# Designing a minibinder for a DUF6285 domain-containing protein

The target is a DUF6285 domain-containing protein from Gammaproteobacteria.

Target sequence: MSQNSEQTTASDVTSSELLEAVKGFLMDSALPALSGRDQFNARVAANVLGIIDREQQVGPELAALDAAAAQQWLPGDSGSGTALQQLSRALAAREIDADTDFFEYLKQRQLLVAAINNPRYASRKVAEERWRSES

Starting binder: PEFLLIIQFRLFIVDLMDEADLDGDYFDDNKYYLYNYVFLQPSGRNDEKFRKIQKKVLKKKYDIDDDDADEIIDEFEDAIEEYYEEN

The two are predicted to dock like this:
Amino acid sequence: MSQNSEQTTASDVTSSELLEAVKGFLMDSALPALSGRDQFNARVAANVLGIIDREQQVGPELAALDAAAAQQWLPGDSGSGTALQQLSRALAAREIDADTDFFEYLKQRQLLVAAINNPRYASRKVAEERWRSES
Amino acid sequence: PEFLLIIQFRLFIVDLMDEADLDGDYFDDNKYYLYNYVFLQPSGRNDEKFRKIQKKVLKKKYDIDDDDADEIIDEFEDAIEEYYEEN
């Protein structure tokens, strides 16, 4: 099957575009027309849609970071599950030799998590600048 | 809702890591409490030293007094315990 066949043009709407359309309705139409608890709930829903969208975009980088950490700090027989699940179990069991390099991994991880949850979080920007210079 | 607390907690962890990085000696004595938090595992509710650091961060970054800080930390711990049990 050709990689450039007509099959690659079948979908013209991405998940990100669908999420942005719903978020746009909530922010531009629903919020101004709502009040009280309904307005609050609509704002929460819009924030959740943003989180989902950013997780789809940032998630592969986060997964790659966790996979690299599993290779670096876990033995080759670390059980089943994702790299994150393996790291979590090993940490709970105190089986990771957690040194300064492991803490640097955790800092990078939390910057990505913050980018998903709230990319405009002020402390993230300050931490990102400080932590990047410490490499 | 509980998921909002988890989101707030994840952001709070950035503040805790920044404070821990600035205090080199903290790292030798308390590292696993913070590491467990990164993986959303219950960790530090009853450790006075770690709680003191958390309260310092809440006061320093958010102007939250000691009583409110204790309540917030307990709410975070409750939320991550429920999250962890549901994995």

Every structure and every effect on binding described here comes from computation, not experiment.

## The binder's first helix

If Asp18Leu were made in the starting binder, would you call the result a stronger or weaker binder?

Prediction: much stronger. Asp18 forms a salt bridge with the target's Arg130. Leucine gives that up and nestles among the target's Ser123, Val126, Ala127, Arg130 and Trp131. This patch appears to reward nonpolar contact more than charge pairing, and even arginine offers a hydrocarbon stem to lean on. This design becomes the template, on which further substitutions are made.

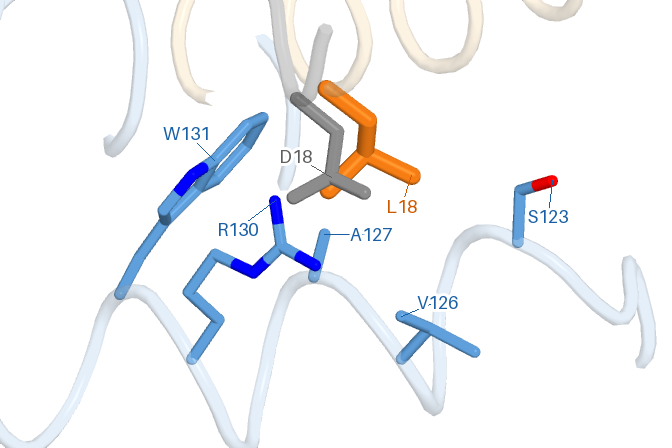
Asp18Leu beside target Ser123, Val126, Ala127, Arg130 and Trp131, with the old side chain gray, the new one orange and target residues blue. Only one of the repeated predictions is pictured each time, with dashes for its possible hydrogen bonds; a bond that most other predictions lack is treated as absent in the text.

## The second helix and its neighbours

Is the Phe39Leu variant a gain or a loss for binding, in your view?

Prediction: seemingly a loss. The binder's Phe39 lies against the target's Leu84, Leu87, Ser88, Leu91 and Leu106. Leucine keeps most of this but no longer reaches Leu84, suggesting that it underfills a hydrophobic pocket. Phe39 stays.

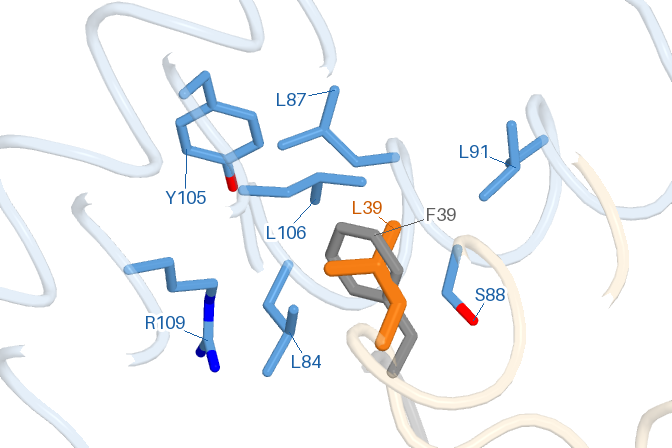
Phe39Leu with target Leu84, Leu87, Ser88, Leu91 and Leu106.

How would you categorise Asn36Tyr: affinity-enhancing, affinity-reducing or affinity-neutral?

Prediction: about affinity-neutral. Asn36 only grazes the target's Leu91 and Ala92, whereas tyrosine rests on Leu91 and hydrogen-bonds to the target's Arg94. The added contacts bring no clear benefit, and the template keeps Asn36.

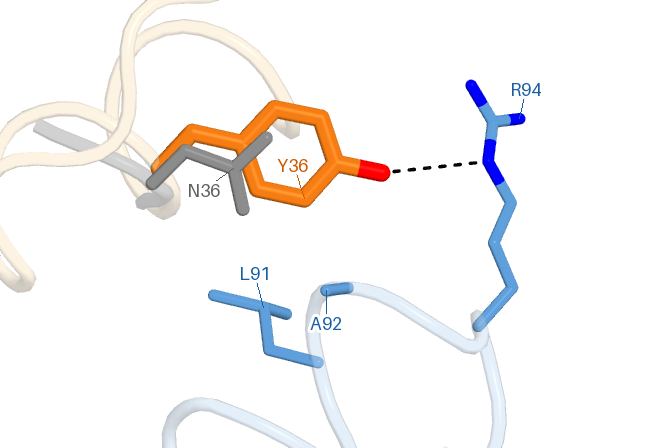
Asn36Tyr with target Leu91, Ala92 and Arg94.

Is Ile13Tyr/Gln41Thr likely to make the binder stickier toward the target?

Prediction: no, likely far less sticky. In the template, Ile13 in the first helix touches the target's Gln110, and Gln41, in a loop, hydrogen-bonds to the backbone and side chain of the target's Ser88. The variant cannot be placed reliably on the target, so its contacts are unknown. Threonine may be too short or tyrosine too bulky, but their effects cannot be separated. Neither is kept.

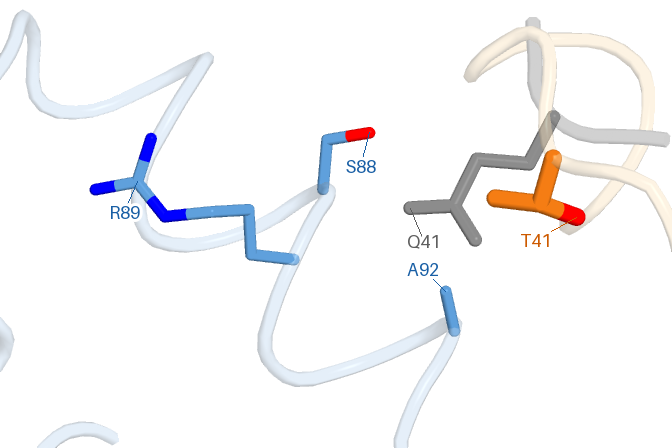
Gln41Thr with target Ser88, Arg89 and Ala92.

Does Tyr35Ala reduce binding to the target?

Prediction: no, it increases it. Tyr35 spreads across the target's Leu91, Ala98, Phe102, Phe103 and Leu106, while alanine retains only Leu91 and Phe103. However, the binder's Lys31 and Leu34 now meet Phe103, and its Tyr32 hydrogen-bonds to the backbone of Ala98. Removing the ring may let the second helix settle more comfortably. The template now carries Leu18 and Ala35.

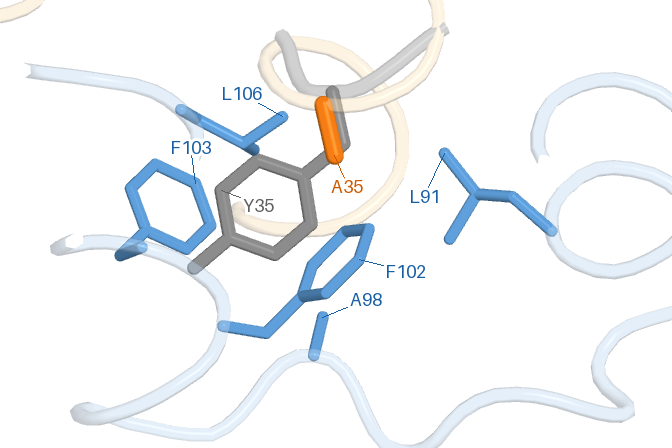
Tyr35Ala with target Leu91, Ala98, Phe102, Phe103 and Leu106.

## Around the target's Tyr121 and Leu91

Will the target be bound less tightly after Phe12Trp?

Prediction: no, about equally tightly. Both rings merely brush the target's Tyr121, so the extra bulk seems to find little to engage. The template is unchanged.

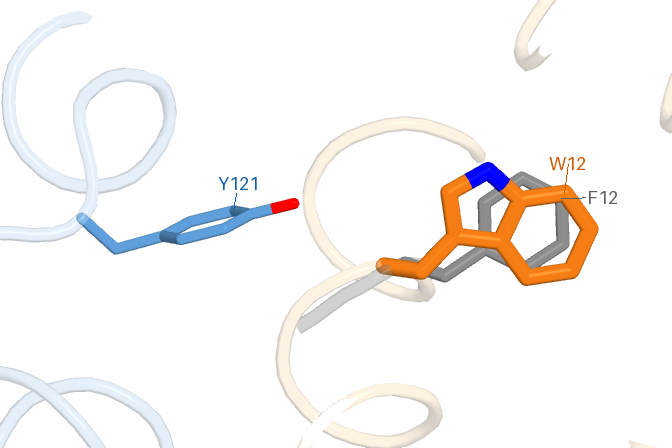
Phe12Trp with target Tyr121.

Would Asp15Trp give a stronger or a weaker binder?

Prediction: much weaker. Asp15 hydrogen-bonds to the target's Tyr121 and Ser123. Tryptophan touches Ser123 but makes neither bond, and the binder shifts, losing contacts with the target's Val48 and Gln110. A large ring seems a poor replacement for a compact polar anchor, and Asp15 stays.

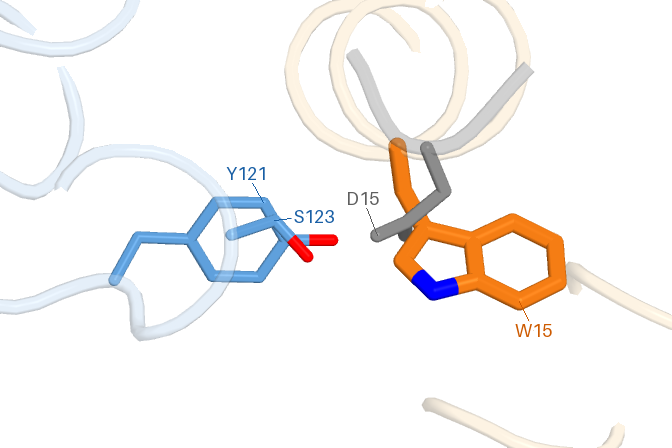
Asp15Trp with target Tyr121 and Ser123.

Would you count Phe39Ser as a gain or a loss for binding?

Prediction: seemingly a large loss. Serine touches the target's Leu84 and hydrogen-bonds to its Ser88, but abandons Leu87, Leu91, Phe102 and Leu106. Together with the milder setback from leucine, this suggests that the pocket needs hydrophobic volume, which a hydrogen bond cannot replace. The template keeps phenylalanine.

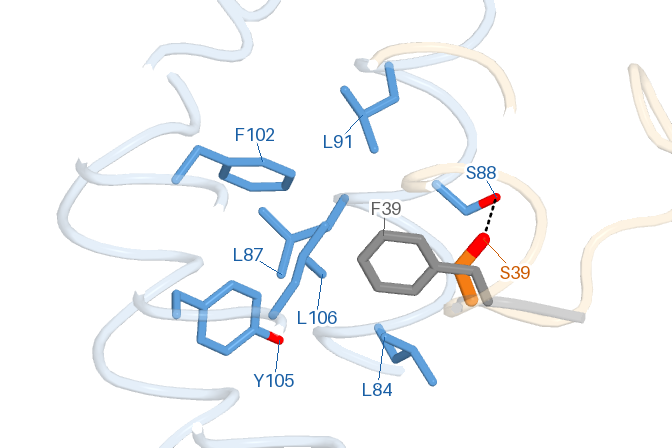
Phe39Ser with target Leu84, Leu87, Ser88, Leu91, Phe102 and Leu106.

Where does Ala35Trp belong: affinity-enhancing, affinity-reducing or affinity-neutral?

Prediction: affinity-reducing. Tryptophan regains the target's Ala98, Phe102 and Leu106, which tyrosine once reached. Meanwhile the binder's Lys31, Tyr32 and Leu34 lose the contacts that arrived with alanine. Both aromatics fare worse than alanine, supporting the idea that bulk here hinders the surrounding helix. Ala35 stays.

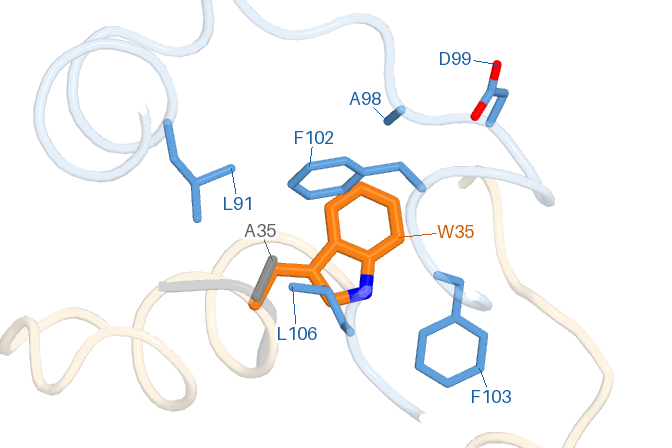
Ala35Trp with target Leu91, Ala98, Phe102, Phe103 and Leu106.

Should we expect Asp15Asn to make the binder stickier?

Prediction: no, likely far less sticky. Asparagine still hydrogen-bonds to the target's Tyr121 and Ser123, though it no longer lies snugly against Tyr121. The contacts hardly explain so large a drop. Since tryptophan also does badly, the charged carboxylate, a strong hydrogen-bond acceptor, may be what matters. Asp15 is retained.

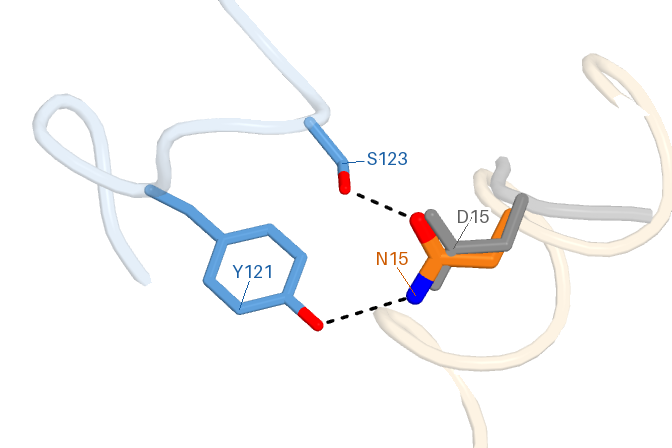
Asp15Asn with target Tyr121 and Ser123.

## The target's Phe103 and Arg130 regions

Does Phe12Arg/Leu34Phe reduce binding?

Prediction: yes, it reduces it greatly. Arg12 is as marginal to the target's Tyr121 as Phe12 is, and Phe34 only skims the target's Phe103, where leucine sits firmly. Elsewhere, the binder's Leu18 loses the target's Arg130. The damage cannot be assigned to either substitution, and both are dropped.

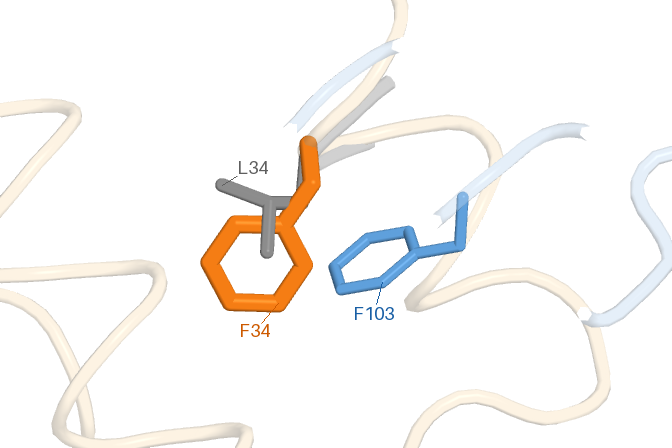
Leu34Phe with target Phe103.

Will the target be held less tightly after Asp21Lys/Leu34Ala?

Prediction: no, about equally tightly. Asp21 pairs with the target's Lys107 in the starting design but has no lasting partner in this template, and lysine finds none either. Ala34 lets go of the target's Phe103, while the binder's Phe27 picks up the target's Ala98, Asp99 and Phe102, perhaps compensating. The template stands.

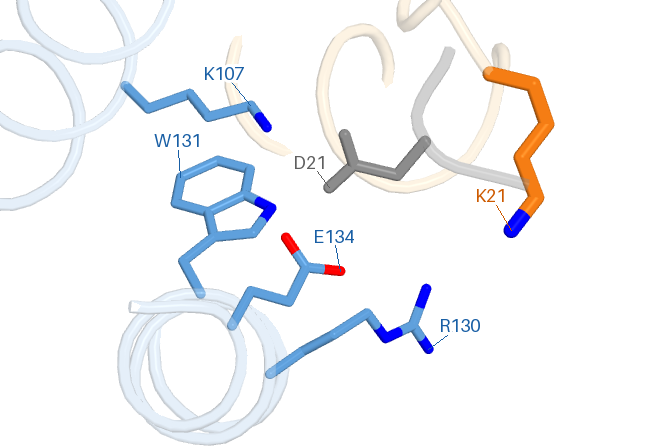
Asp21Lys with target Lys107, Arg130, Trp131 and Glu134.

If Leu18Tyr were made, would the binder be stronger or weaker?

Prediction: much weaker. Tyrosine keeps the target's Val126, Ala127 and Arg130 but loses Ser123 and Trp131. Leucine now outperforms both aspartate and tyrosine, so the site seems to favor a branched aliphatic shape that a long, flat ring cannot mimic. Leu18 stays.

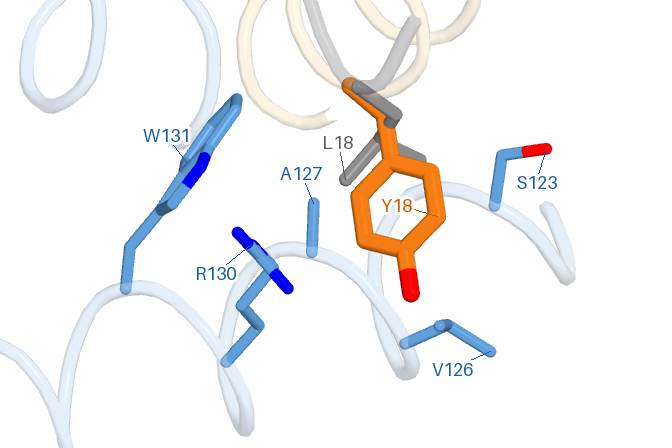
Leu18Tyr with target Ser123, Val126, Ala127, Arg130 and Trp131.

Is Leu34Trp/Asn36Leu a gain or a loss, would you say?

Prediction: seemingly a loss. Position 34 still meets the target's Phe103, and position 36 its Leu91. Elsewhere, the binder's Tyr32 loses its hydrogen bonds to the target's backbone, and Leu18 loses the target's Arg130. Both designs with an aromatic at 34 do poorly, but each has another substitution, so crowding is only a possibility. Neither change is kept.

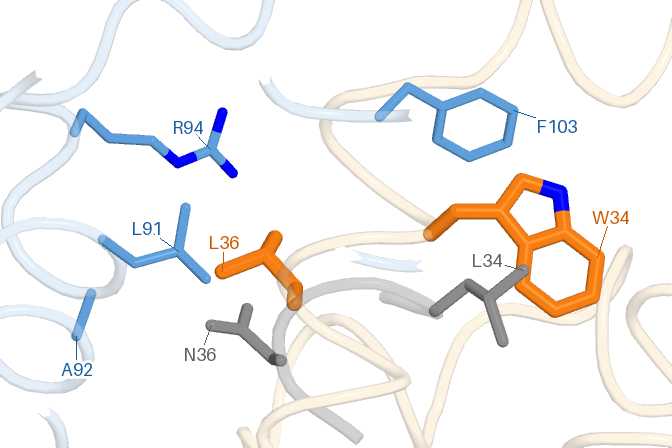
Leu34Trp/Asn36Leu with target Leu91, Ala92, Arg94 and Phe103.

Would you class Tyr32Asp as affinity-enhancing, affinity-reducing or affinity-neutral?

Prediction: roughly affinity-neutral. Tyr32 lies against the target's Leu91, Arg94 and Ala98 and hydrogen-bonds to the backbone of Ile96 and Ala98. Aspartate trades all this for a salt bridge with Arg94. The position apparently accepts either chemistry, so those backbone bonds may not be essential. The template keeps Tyr32.

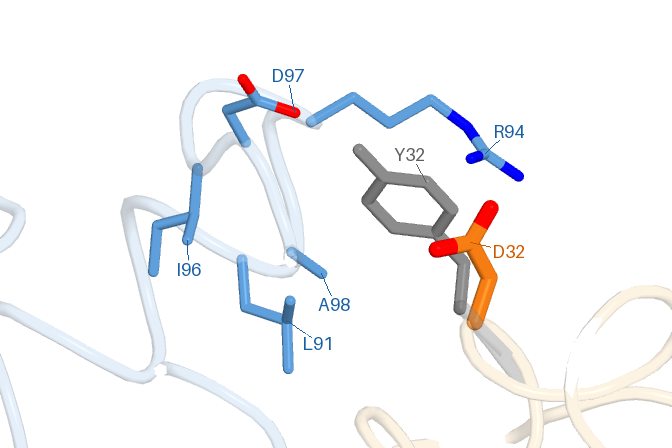
Tyr32Asp with target Leu91, Arg94, Ile96 and Ala98.

## Along the first helix and across to the second

Is Asp21Met likely to make the binder stickier?

Prediction: no, likely far less sticky. Where aspartate has no steady partner, methionine reaches the target's Leu106, Lys107, Gln110 and Trp131. But the whole binder shifts: its Phe3 loses the target's Val48, and its Ile7 loses Ile51 and Asn117. The local gain seems to come at the expense of the helix's overall placement, and it is not adopted.

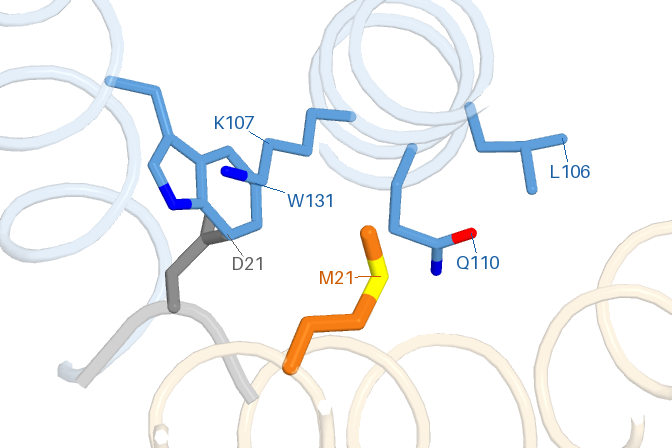
Asp21Met with target Leu106, Lys107, Gln110 and Trp131, the old binder laid onto the new pose.

Does Ile7Tyr/Leu11Met reduce binding to the target?

Prediction: yes, it reduces it. Position 7 still touches the target's Ile51 and Asn117, and position 11 its Ala114, Asn117, Asn118 and Tyr121. Farther along, the binder's Arg10 loses a backbone hydrogen bond with the target's Gln110, and Leu18 loses Arg130. The new shapes may nudge the helix, though neither can be singled out. Ile7 and Leu11 stay.

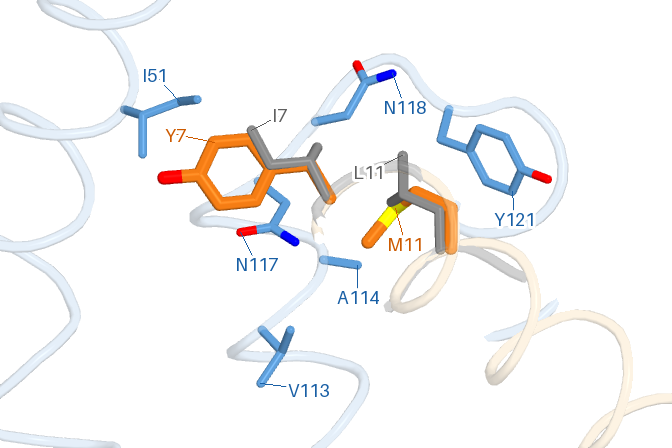
Ile7Tyr/Leu11Met with target Ile51, Ala114, Asn117, Asn118 and Tyr121.

Will the target be bound less tightly after Asp21His/Asn36Gln?

Prediction: no, more tightly. Unlike the unpartnered aspartate, His21 leans on the target's Arg130 and hydrogen-bonds to its Glu134, a pairing suited to a polar ring. Gln36 touches the target's Leu91 as asparagine does. Nearby, the binder's Tyr32 moves its hydrogen bonding to the backbone of Leu91, and Gln41 reaches the target's Ala92. Neither substitution is tested alone, so the credit belongs to the pair, and both enter the template.

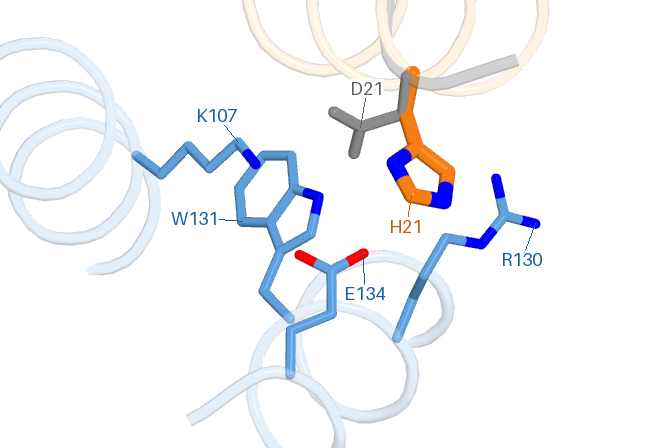
Asp21His with target Lys107, Arg130, Trp131 and Glu134.

## The whole interface

The best design carries Asp18Leu/Asp21His/Tyr35Ala/Asn36Gln. Its modelled interface is confident, and it is predicted to bind far better than the starting design.

Final binder: PEFLLIIQFRLFIVDLMLEAHLDGDYFDDNKYYLAQYVFLQPSGRNDEKFRKIQKKVLKKKYDIDDDDADEIIDEFEDAIEEYYEEN

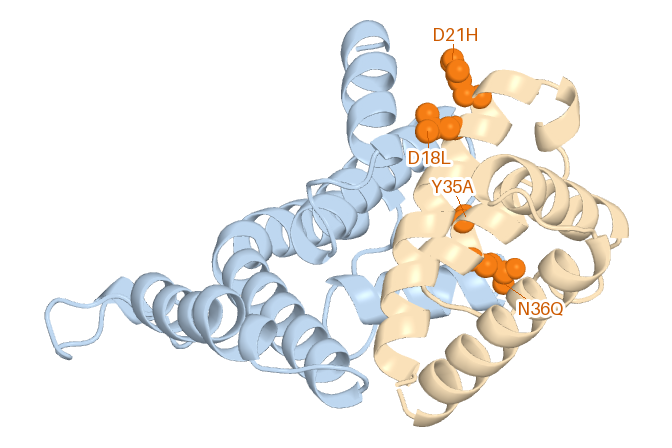
The final complex, with the target pale blue, the binder pale orange and side chains that differ from the start as orange spheres.

What does this target want from a binder? On the first helix, the predictions favor leucine at 18, against the target's Val126, Ala127 and Trp131, and aspartate at 15, bonded to its Tyr121 and Ser123. On the second, they favor phenylalanine at 39 to fill the target's leucine-rich pocket, and a small residue, alanine, at 35. His21 and Gln36 are favored together. The binder's Leu11, Met17 and Gln41 also make extensive contacts, though their individual contributions are untested.

The predictions argue against shrinking position 39, putting large aromatics at 15, 18 or 35, neutralising Asp15, or placing methionine at 21. Throughout, they favor side chains that fit their own site while leaving both helices well seated, since extra contacts at one position can cost the rest of the interface.